# Minibinder interface on CRISPR-associated protein Cas6/Cse3/CasE

A histidine on an exposed strand sits at the heart of this site, with small nonpolar side chains nearby and arginines toward the edges. It belongs to the target, the type I-E CRISPR-associated protein Cas6/Cse3/CasE from Actinomycetes. Every structure and effect described here is computed, and none comes from measurement.

Target sequence: MNAWLVQIHVDERHREARRELADVDRLHKILMKLLPDDLGDDARALAGLLFRVEQRAAATRLLVQTRLEPDLRRLPVGYARADVRPLGPFLEKLAAGACVHYRITANPVKRGGRHAGAQSGKIIPLRGADADAWWSRRAADCGLALRTLVGTPLDDVTGGRDGGGRVRHALTRFDGVGVIVDPDAARRAVLDGVGRAKSYGAGLLSLAPLAAGR

Starting binder, 66 residues: KPKFDKAKEFYSKDSPAYFTFPAALYGLNPDDPDWQEELVKELVDEGMTEENAKKYVRQLKEVLDE

Structure prediction before any mutation:
Amino acid sequence: MNAWLVQIHVDERHREARRELADVDRLHKILMKLLPDDLGDDARALAGLLFRVEQRAAATRLLVQTRLEPDLRRLPVGYARADVRPLGPFLEKLAAGACVHYRITANPVKRGGRHAGAQSGKIIPLRGADADAWWSRRAADCGLALRTLVGTPLDDVTGGRDGGGRVRHALTRFDGVGVIVDPDAARRAVLDGVGRAKSYGAGLLSLAPLAAGR
Amino acid sequence: KPKFDKAKEFYSKDSPAYFTFPAALYGLNPDDPDWQEELVKELVDEGMTEENAKKYVRQLKEVLDE
């Protein structure tokens, strides 16, 4: 299967980098430049582009995943370094019973039921323990049996949406260890992403083998 | 050389794991008496709060111990 993972190291000391990181709409548009221009209106979904913003002490790392081969020369940034690795061979080797580290930034939500009053039918953000429970349920759909779970609340992300207006998404990052119980489901979850707000930096599930020293 | 440089060597240079997670998670040496403290430092450097890094490492140790 075809998939690529791009790592972008952004030096926040540069004014241009800070401007782009502060505006998720601008950031998403820049990351889409890794892809061919001729993909049409559904380019993100067709290319399977997912990303995660990882804030570090001195710099920000962007992790970008796509099903189409990215062209790093199309990045318009002189303030960042980028590297690419094929992801497909790793995904093909996922096997039932394997222990993995996982990381995902997600937008945990529920829909208000008819008894929710003014919230009926609306998307309700989940936080804290409710967000953790949300990930536990979604991880099972991803073919993962979670062994551990650490939830880290992140700042909400705000951007434009289809049809105009502004939308705010609650974000939580989940880190832990799990066991692959359905490798086909896990591959689909990695490639397609998990949950909502994919254009806002949510939904990229990253897996790596648990390395035992023995 | 730091023990975590060996972890990078253990995983193939083509592995996306090198991009996704700190090297300390891939090359754990439980015989190193400092492995937990060093992993906590690496996770904090990656942007995790100290509280969450310690929680992650404590939970990971429980998994590695059975």

In the starting model, binder Phe21, Leu25, Tyr56 and Leu60 surround target His101. The binder's second helix lies by target Leu5 and Phe90, its fourth ends near target Arg56, and its fifth follows target Arg147 to Val150. All edits are made to the binder, and each trial is compared with the best design so far.

## The rim and the central loop

Trial 1, Y11I/V63F, has a neutral predicted effect. In a binder loop, Ile11 loses the tyrosine's contacts with target Pro209 and Ala211, including a hydrogen bond to the Pro209 backbone. On the fifth helix, the larger Phe63 reaches beyond target Arg147 to Cys99, Val177 and Leu210. Gain and loss may cancel, and neither edit is kept.

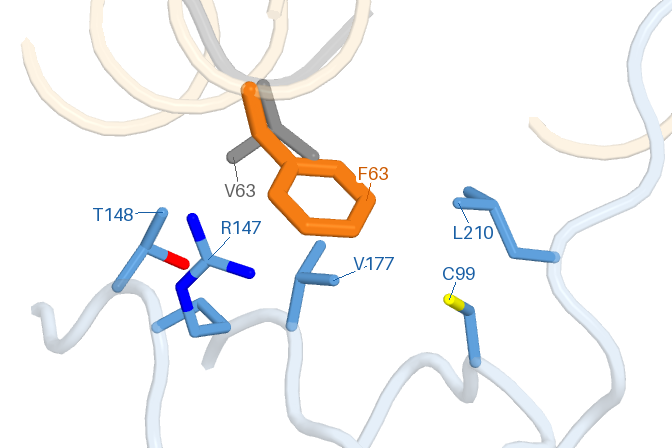
V63F beside target Cys99, Arg147, Val177 and Leu210, with the old side chain gray, the new one orange and target residues blue. Only one of the repeated predictions is pictured each time, with dashes for its possible hydrogen bonds; the discussion ignores those that don't recur across predictions.

Trial 2 makes F21S/N52W, and the predicted effect is strongly negative. The binder's loop residue Phe21 normally nestles against target His101 to Arg103 and Ser206 to Ala208, while Asn52 on the fifth helix touches target Val150. The variant cannot be placed reliably. Serine probably leaves the ring's space empty, though the bulky tryptophan may also interfere.

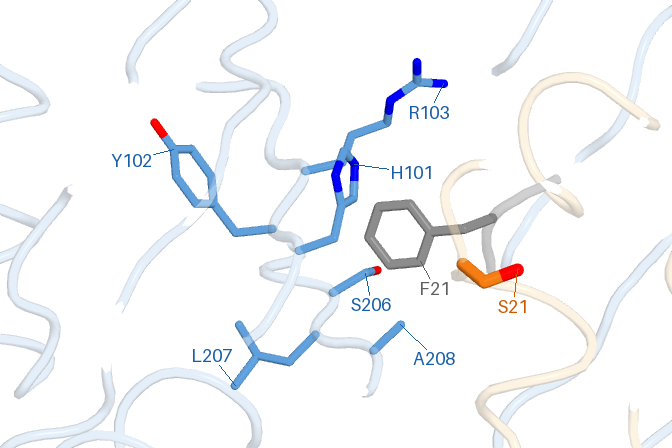
F21S among target His101 to Arg103 and Ser206 to Ala208.

For F21D/N52W in trial 3, the predicted effect is also strongly negative, and again no dependable pose emerges. Aspartate would bring a charge into a space that holds a nonpolar ring. Because both trials include N52W, neither isolates position 21. The starting design stays.

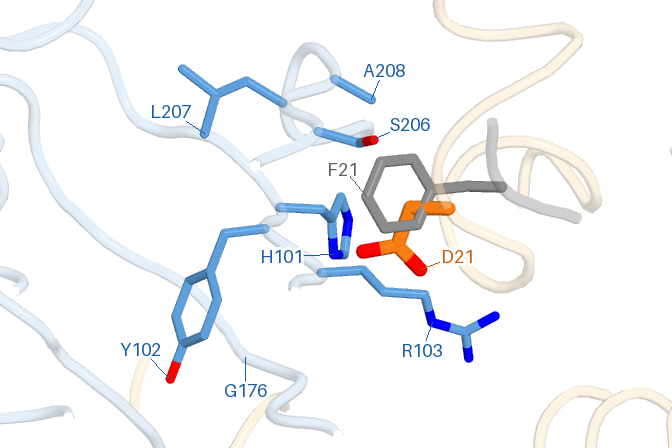
F21D with target His101, Arg103, Gly176 and Ser206.

## The second and fourth helices

In trial 4, F19P is predicted to be neutral and is set aside. Phe19 on the binder's second helix covers target Leu5, Gln7 and Asp83 to Arg85, whereas proline only grazes Gln7 and Leu63. Losing so much contact at no clear cost suggests that this ring contributes less than its footprint implies.

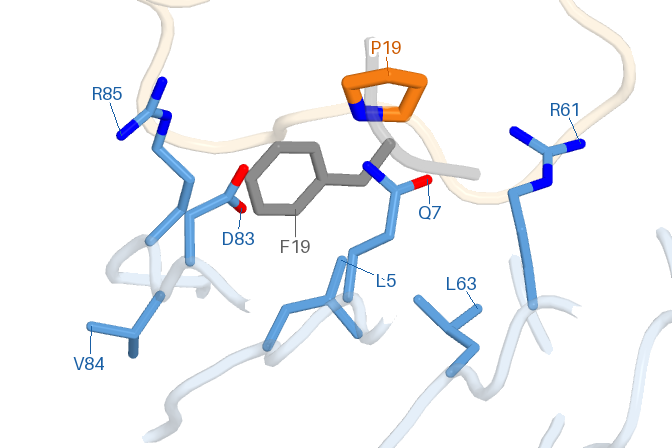
F19P near target Leu5, Gln7, Leu63 and Asp83 to Arg85.

Trial 5 brings E46D/M48F, with a positive predicted effect. On the fourth helix, Glu46 forms a salt bridge with target Arg56, and the shorter Asp46 pairs with Arg103 as well. In the following loop, Phe48 rests against target Asp175, as methionine does. A better placed charge or a more rigid side chain could explain the gain. Both edits are carried forward.

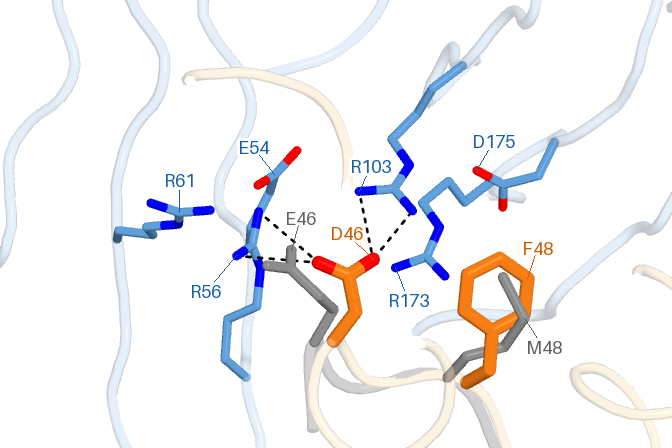
E46D/M48F with target Arg56, Arg61, Arg103, Arg173 and Asp175.

## The fifth helix and its surroundings

The predicted effect of Y56F, trial 6, is neutral. Without its hydroxyl, this fifth-helix residue loses a hydrogen bond to target His101 and a contact with Gly176, but the ring still lies on Val150 and Asp175. The hydrogen bond therefore seems dispensable. Tyr56 remains in the best design so far.

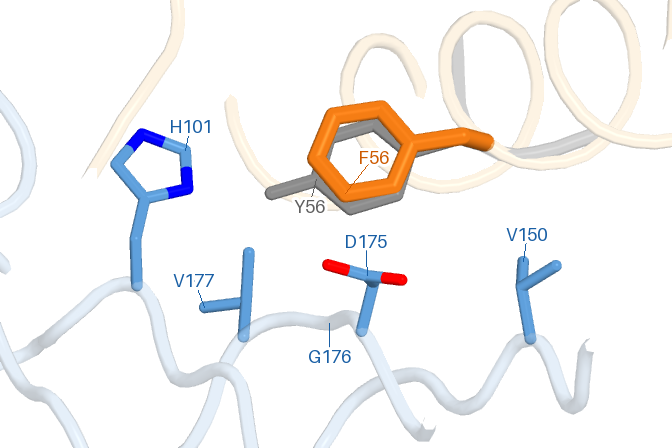
Y56F beside target His101, Val150, Asp175 and Gly176.

With A7L/Y56Q, trial 7 shows a large negative predicted effect. Leu7 on the first helix touches target Ala211, just as alanine does. Gln56 keeps target Val150 but loses His101, Asp175 and Gly176. Since phenylalanine is tolerated here, the missing ring is the likely cause, although A7L may contribute. Both edits are dropped.

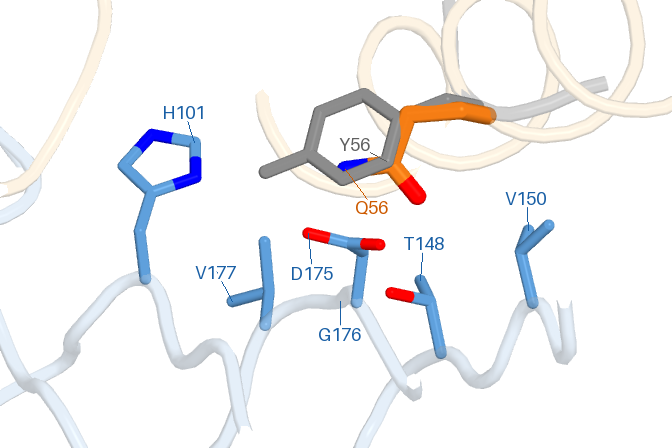
Y56Q with target His101, Thr148, Val150 and Asp175.

Trial 8 combines F48K/L64Q, and its predicted effect is strongly negative. The edits remove the loop ring that lies on target Asp175 and a fifth-helix leucine that meets target Leu210 in the starting model. The variant's placement is too uncertain to show new contacts. Lost nonpolar packing plausibly outweighs any attraction between lysine and Asp175, and the pair is discarded.

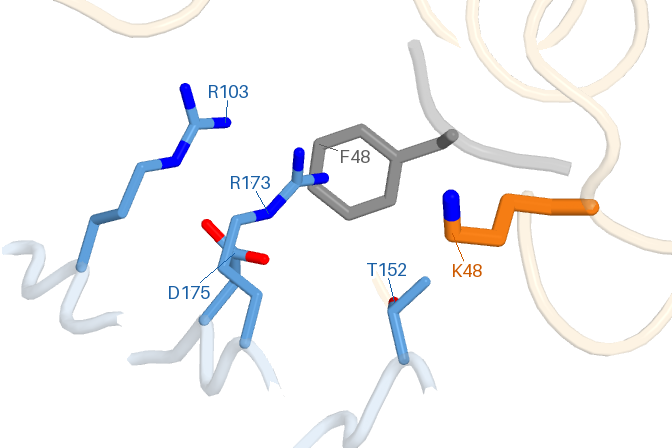
F48K laid onto the earlier design's pose, near target Arg103, Thr152, Arg173 and Asp175.

## The outer loops

K13R/E66A, in trial 9, leaves the prediction about where it is. The backbone of binder Lys13 hydrogen-bonds to target Arg85, which Arg13 merely brushes. At the binder's C-terminus, alanine gives up the salt bridge from Glu66 to target Arg147. Such peripheral polar contacts may be worth little because water competes for them.

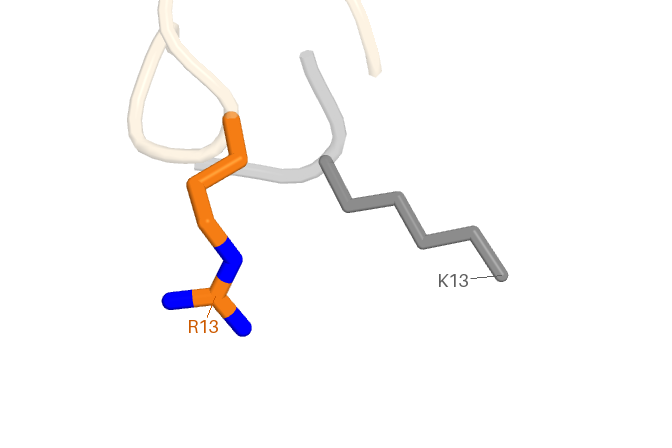
K13R, with no target residue close enough to be drawn.

Trial 10 makes E66L alone, and the predicted effect is neutral. Leucine likewise loses the bridge to target Arg147 and finds no lasting partner, supporting the view that this charge is optional. No edit from either trial is retained.

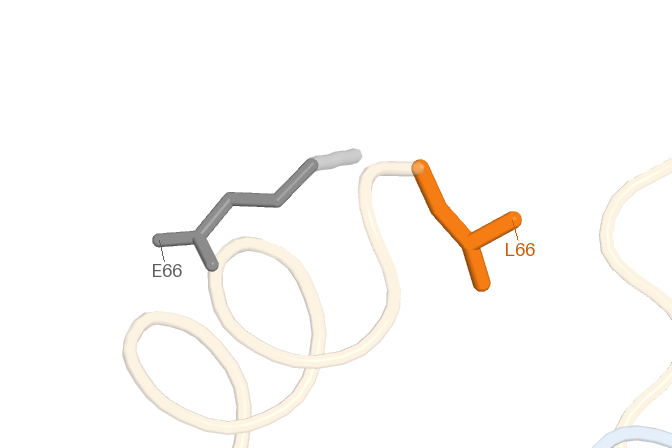
E66L with the old binder laid onto the new pose and no target residue near enough to be drawn.

## Around the histidine

For trial 11, L25F/L60V, the predicted effect is negative. Both binder leucines, on the third and fifth helices, touch target His101. Phe25 keeps that contact, but the shorter Val60 meets target Leu210 instead, and binder Phe21 loses target Ser206. The central packing may be disturbed in a way that new contacts near the binder's N-terminus do not repay. The leucines stay.

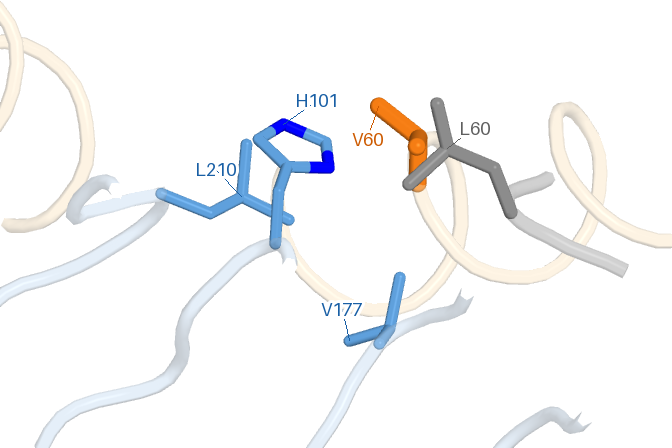
L60V beside target His101, Val177 and Leu210.

## Helices flanking the central loop

Trial 12 introduces F19L/T20Q, and the predicted effect is positive. On the second helix, Leu19 keeps much of the ring's footprint, and its backbone hydrogen-bonds to target Gln7. Gln20 trades target Leu63 for Leu5, stays on Ser206 and hydrogen-bonds to the Leu207 backbone. Binder Pro16 and Ala17 also settle onto target Phe90. A smaller side chain beside a longer polar one may seat the helix better, and the edits go forward together.

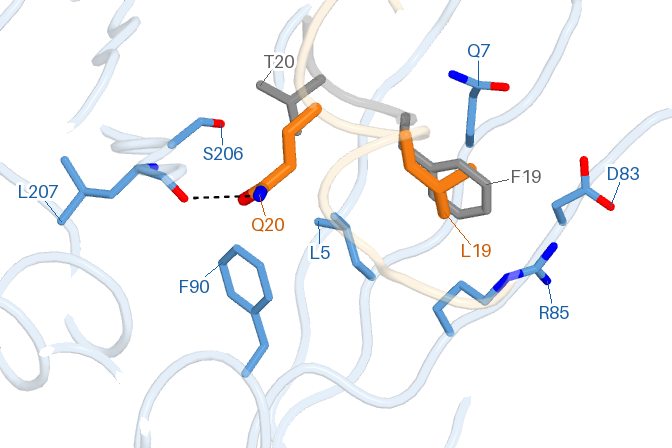
F19L/T20Q with target Leu5, Gln7, Arg85, Phe90, Ser206 and Leu207.

K6M/D46I gives trial 13 a strongly negative predicted effect. Position 6, on the first helix, has no stable target contact before or after. Asp46 by now forms salt bridges with target Arg56, Arg61 and Arg103, whereas isoleucine only skims that region. Binder Gln20 also loses its hydrogen bond to target Leu207. Leaving the arginines without a countercharge is the likeliest explanation, and neither edit is kept.

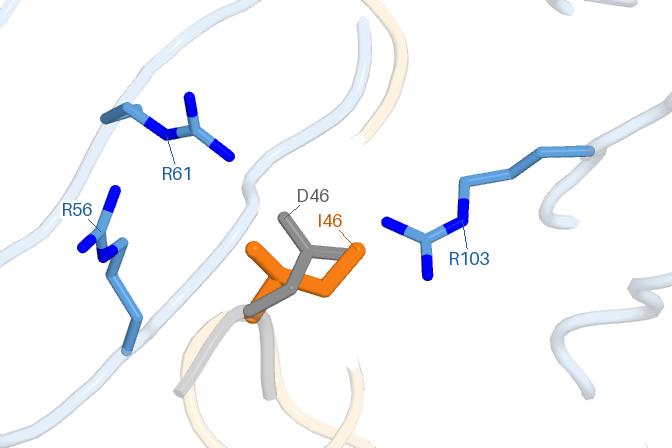
D46I facing target Arg56, Arg61 and Arg103.

In trial 14, the single edit Y26I has a positive predicted effect. On the third helix, tyrosine makes faint contact with target Ala208, and isoleucine is similarly marginal against His101 and Ala211. These contacts do not explain the gain. Ile26 joins the best design so far.

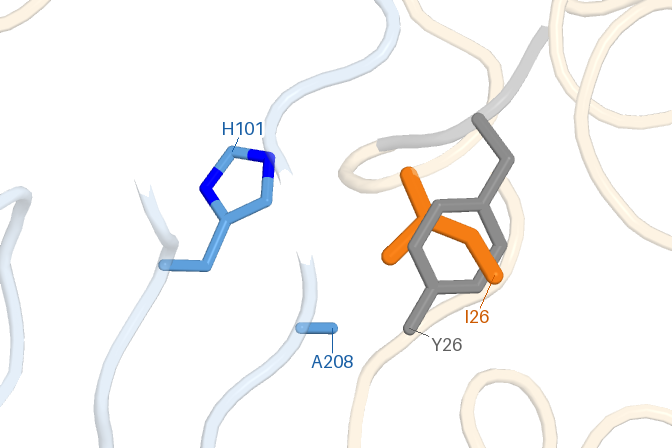
Y26I near target His101 and Ala208.

## The central pocket and the arginine edge

Trial 15 pairs F21Y/D45Y, for a negative predicted effect. Tyr21 stays against target His101, Arg103 and Ala208 and adds hydrogen bonds to the backbones of Tyr102, Arg103 and Ser206. On the fourth helix, Tyr45 lies against target Arg56 and Ala57, which aspartate hardly reaches. The added contacts do not account for the decline. Burying the Tyr21 hydroxyl may cost more than its bonds return, or removing an acid near the arginines may hurt. The pair is dropped.

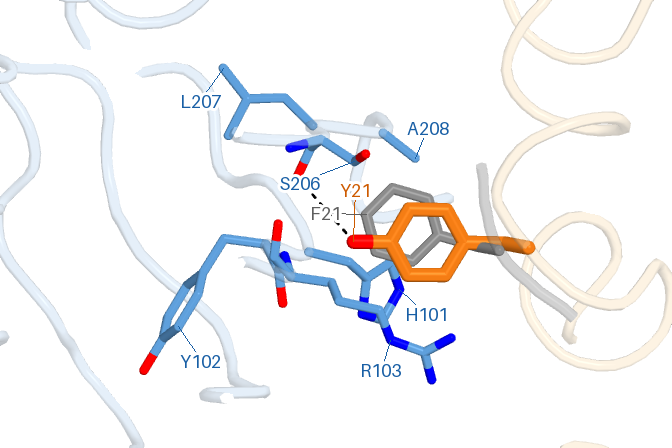
F21Y among target His101 to Arg103 and Ser206 to Ala208.

## The whole interface

The best design overall comes from trial 14. It carries F19L/T20Q/Y26I/E46D/M48F, and relative to the start the predicted effect is strongly positive, with a confidently modelled interface.

Final binder: KPKFDKAKEFYSKDSPAYLQFPAALIGLNPDDPDWQEELVKELVDDGFTEENAKKYVRQLKEVLDE

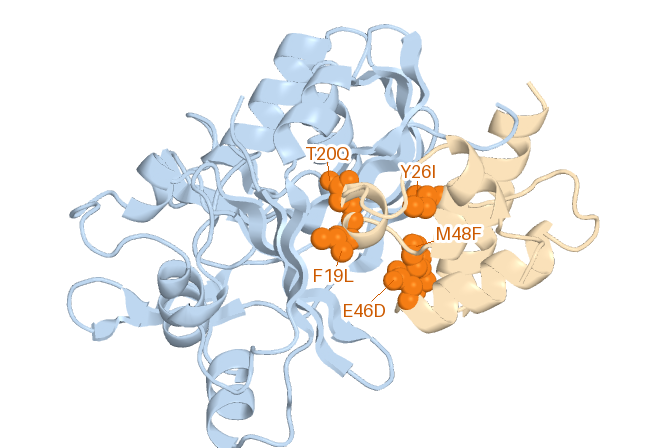
The final complex, with the target pale blue, the binder pale orange and side chains that differ from the start as orange spheres.

The predictions favor a nonpolar core around target His101: phenylalanine at binder position 21, leucines at 25 and 60, and an aromatic ring at 56, with or without a hydroxyl. Beside that core, they favor binder Asp46 facing target Arg56, Arg61 and Arg103, together with binder Phe48. They also favor Ile26 and the Leu19 and Gln20 pair, whose glutamine reaches the target backbone. Of the retained edits, only Y26I is tested alone.

Binder positions 11, 13, 63 and 66 appear tolerant of the edits tried. Judging from paired edits, the things to avoid are small or polar residues at 21, a nonpolar residue at 46, loss of the ring at 56, and polar replacements at 48 and 64 together. Extra hydrogen bonds do not by themselves ensure better predicted binding.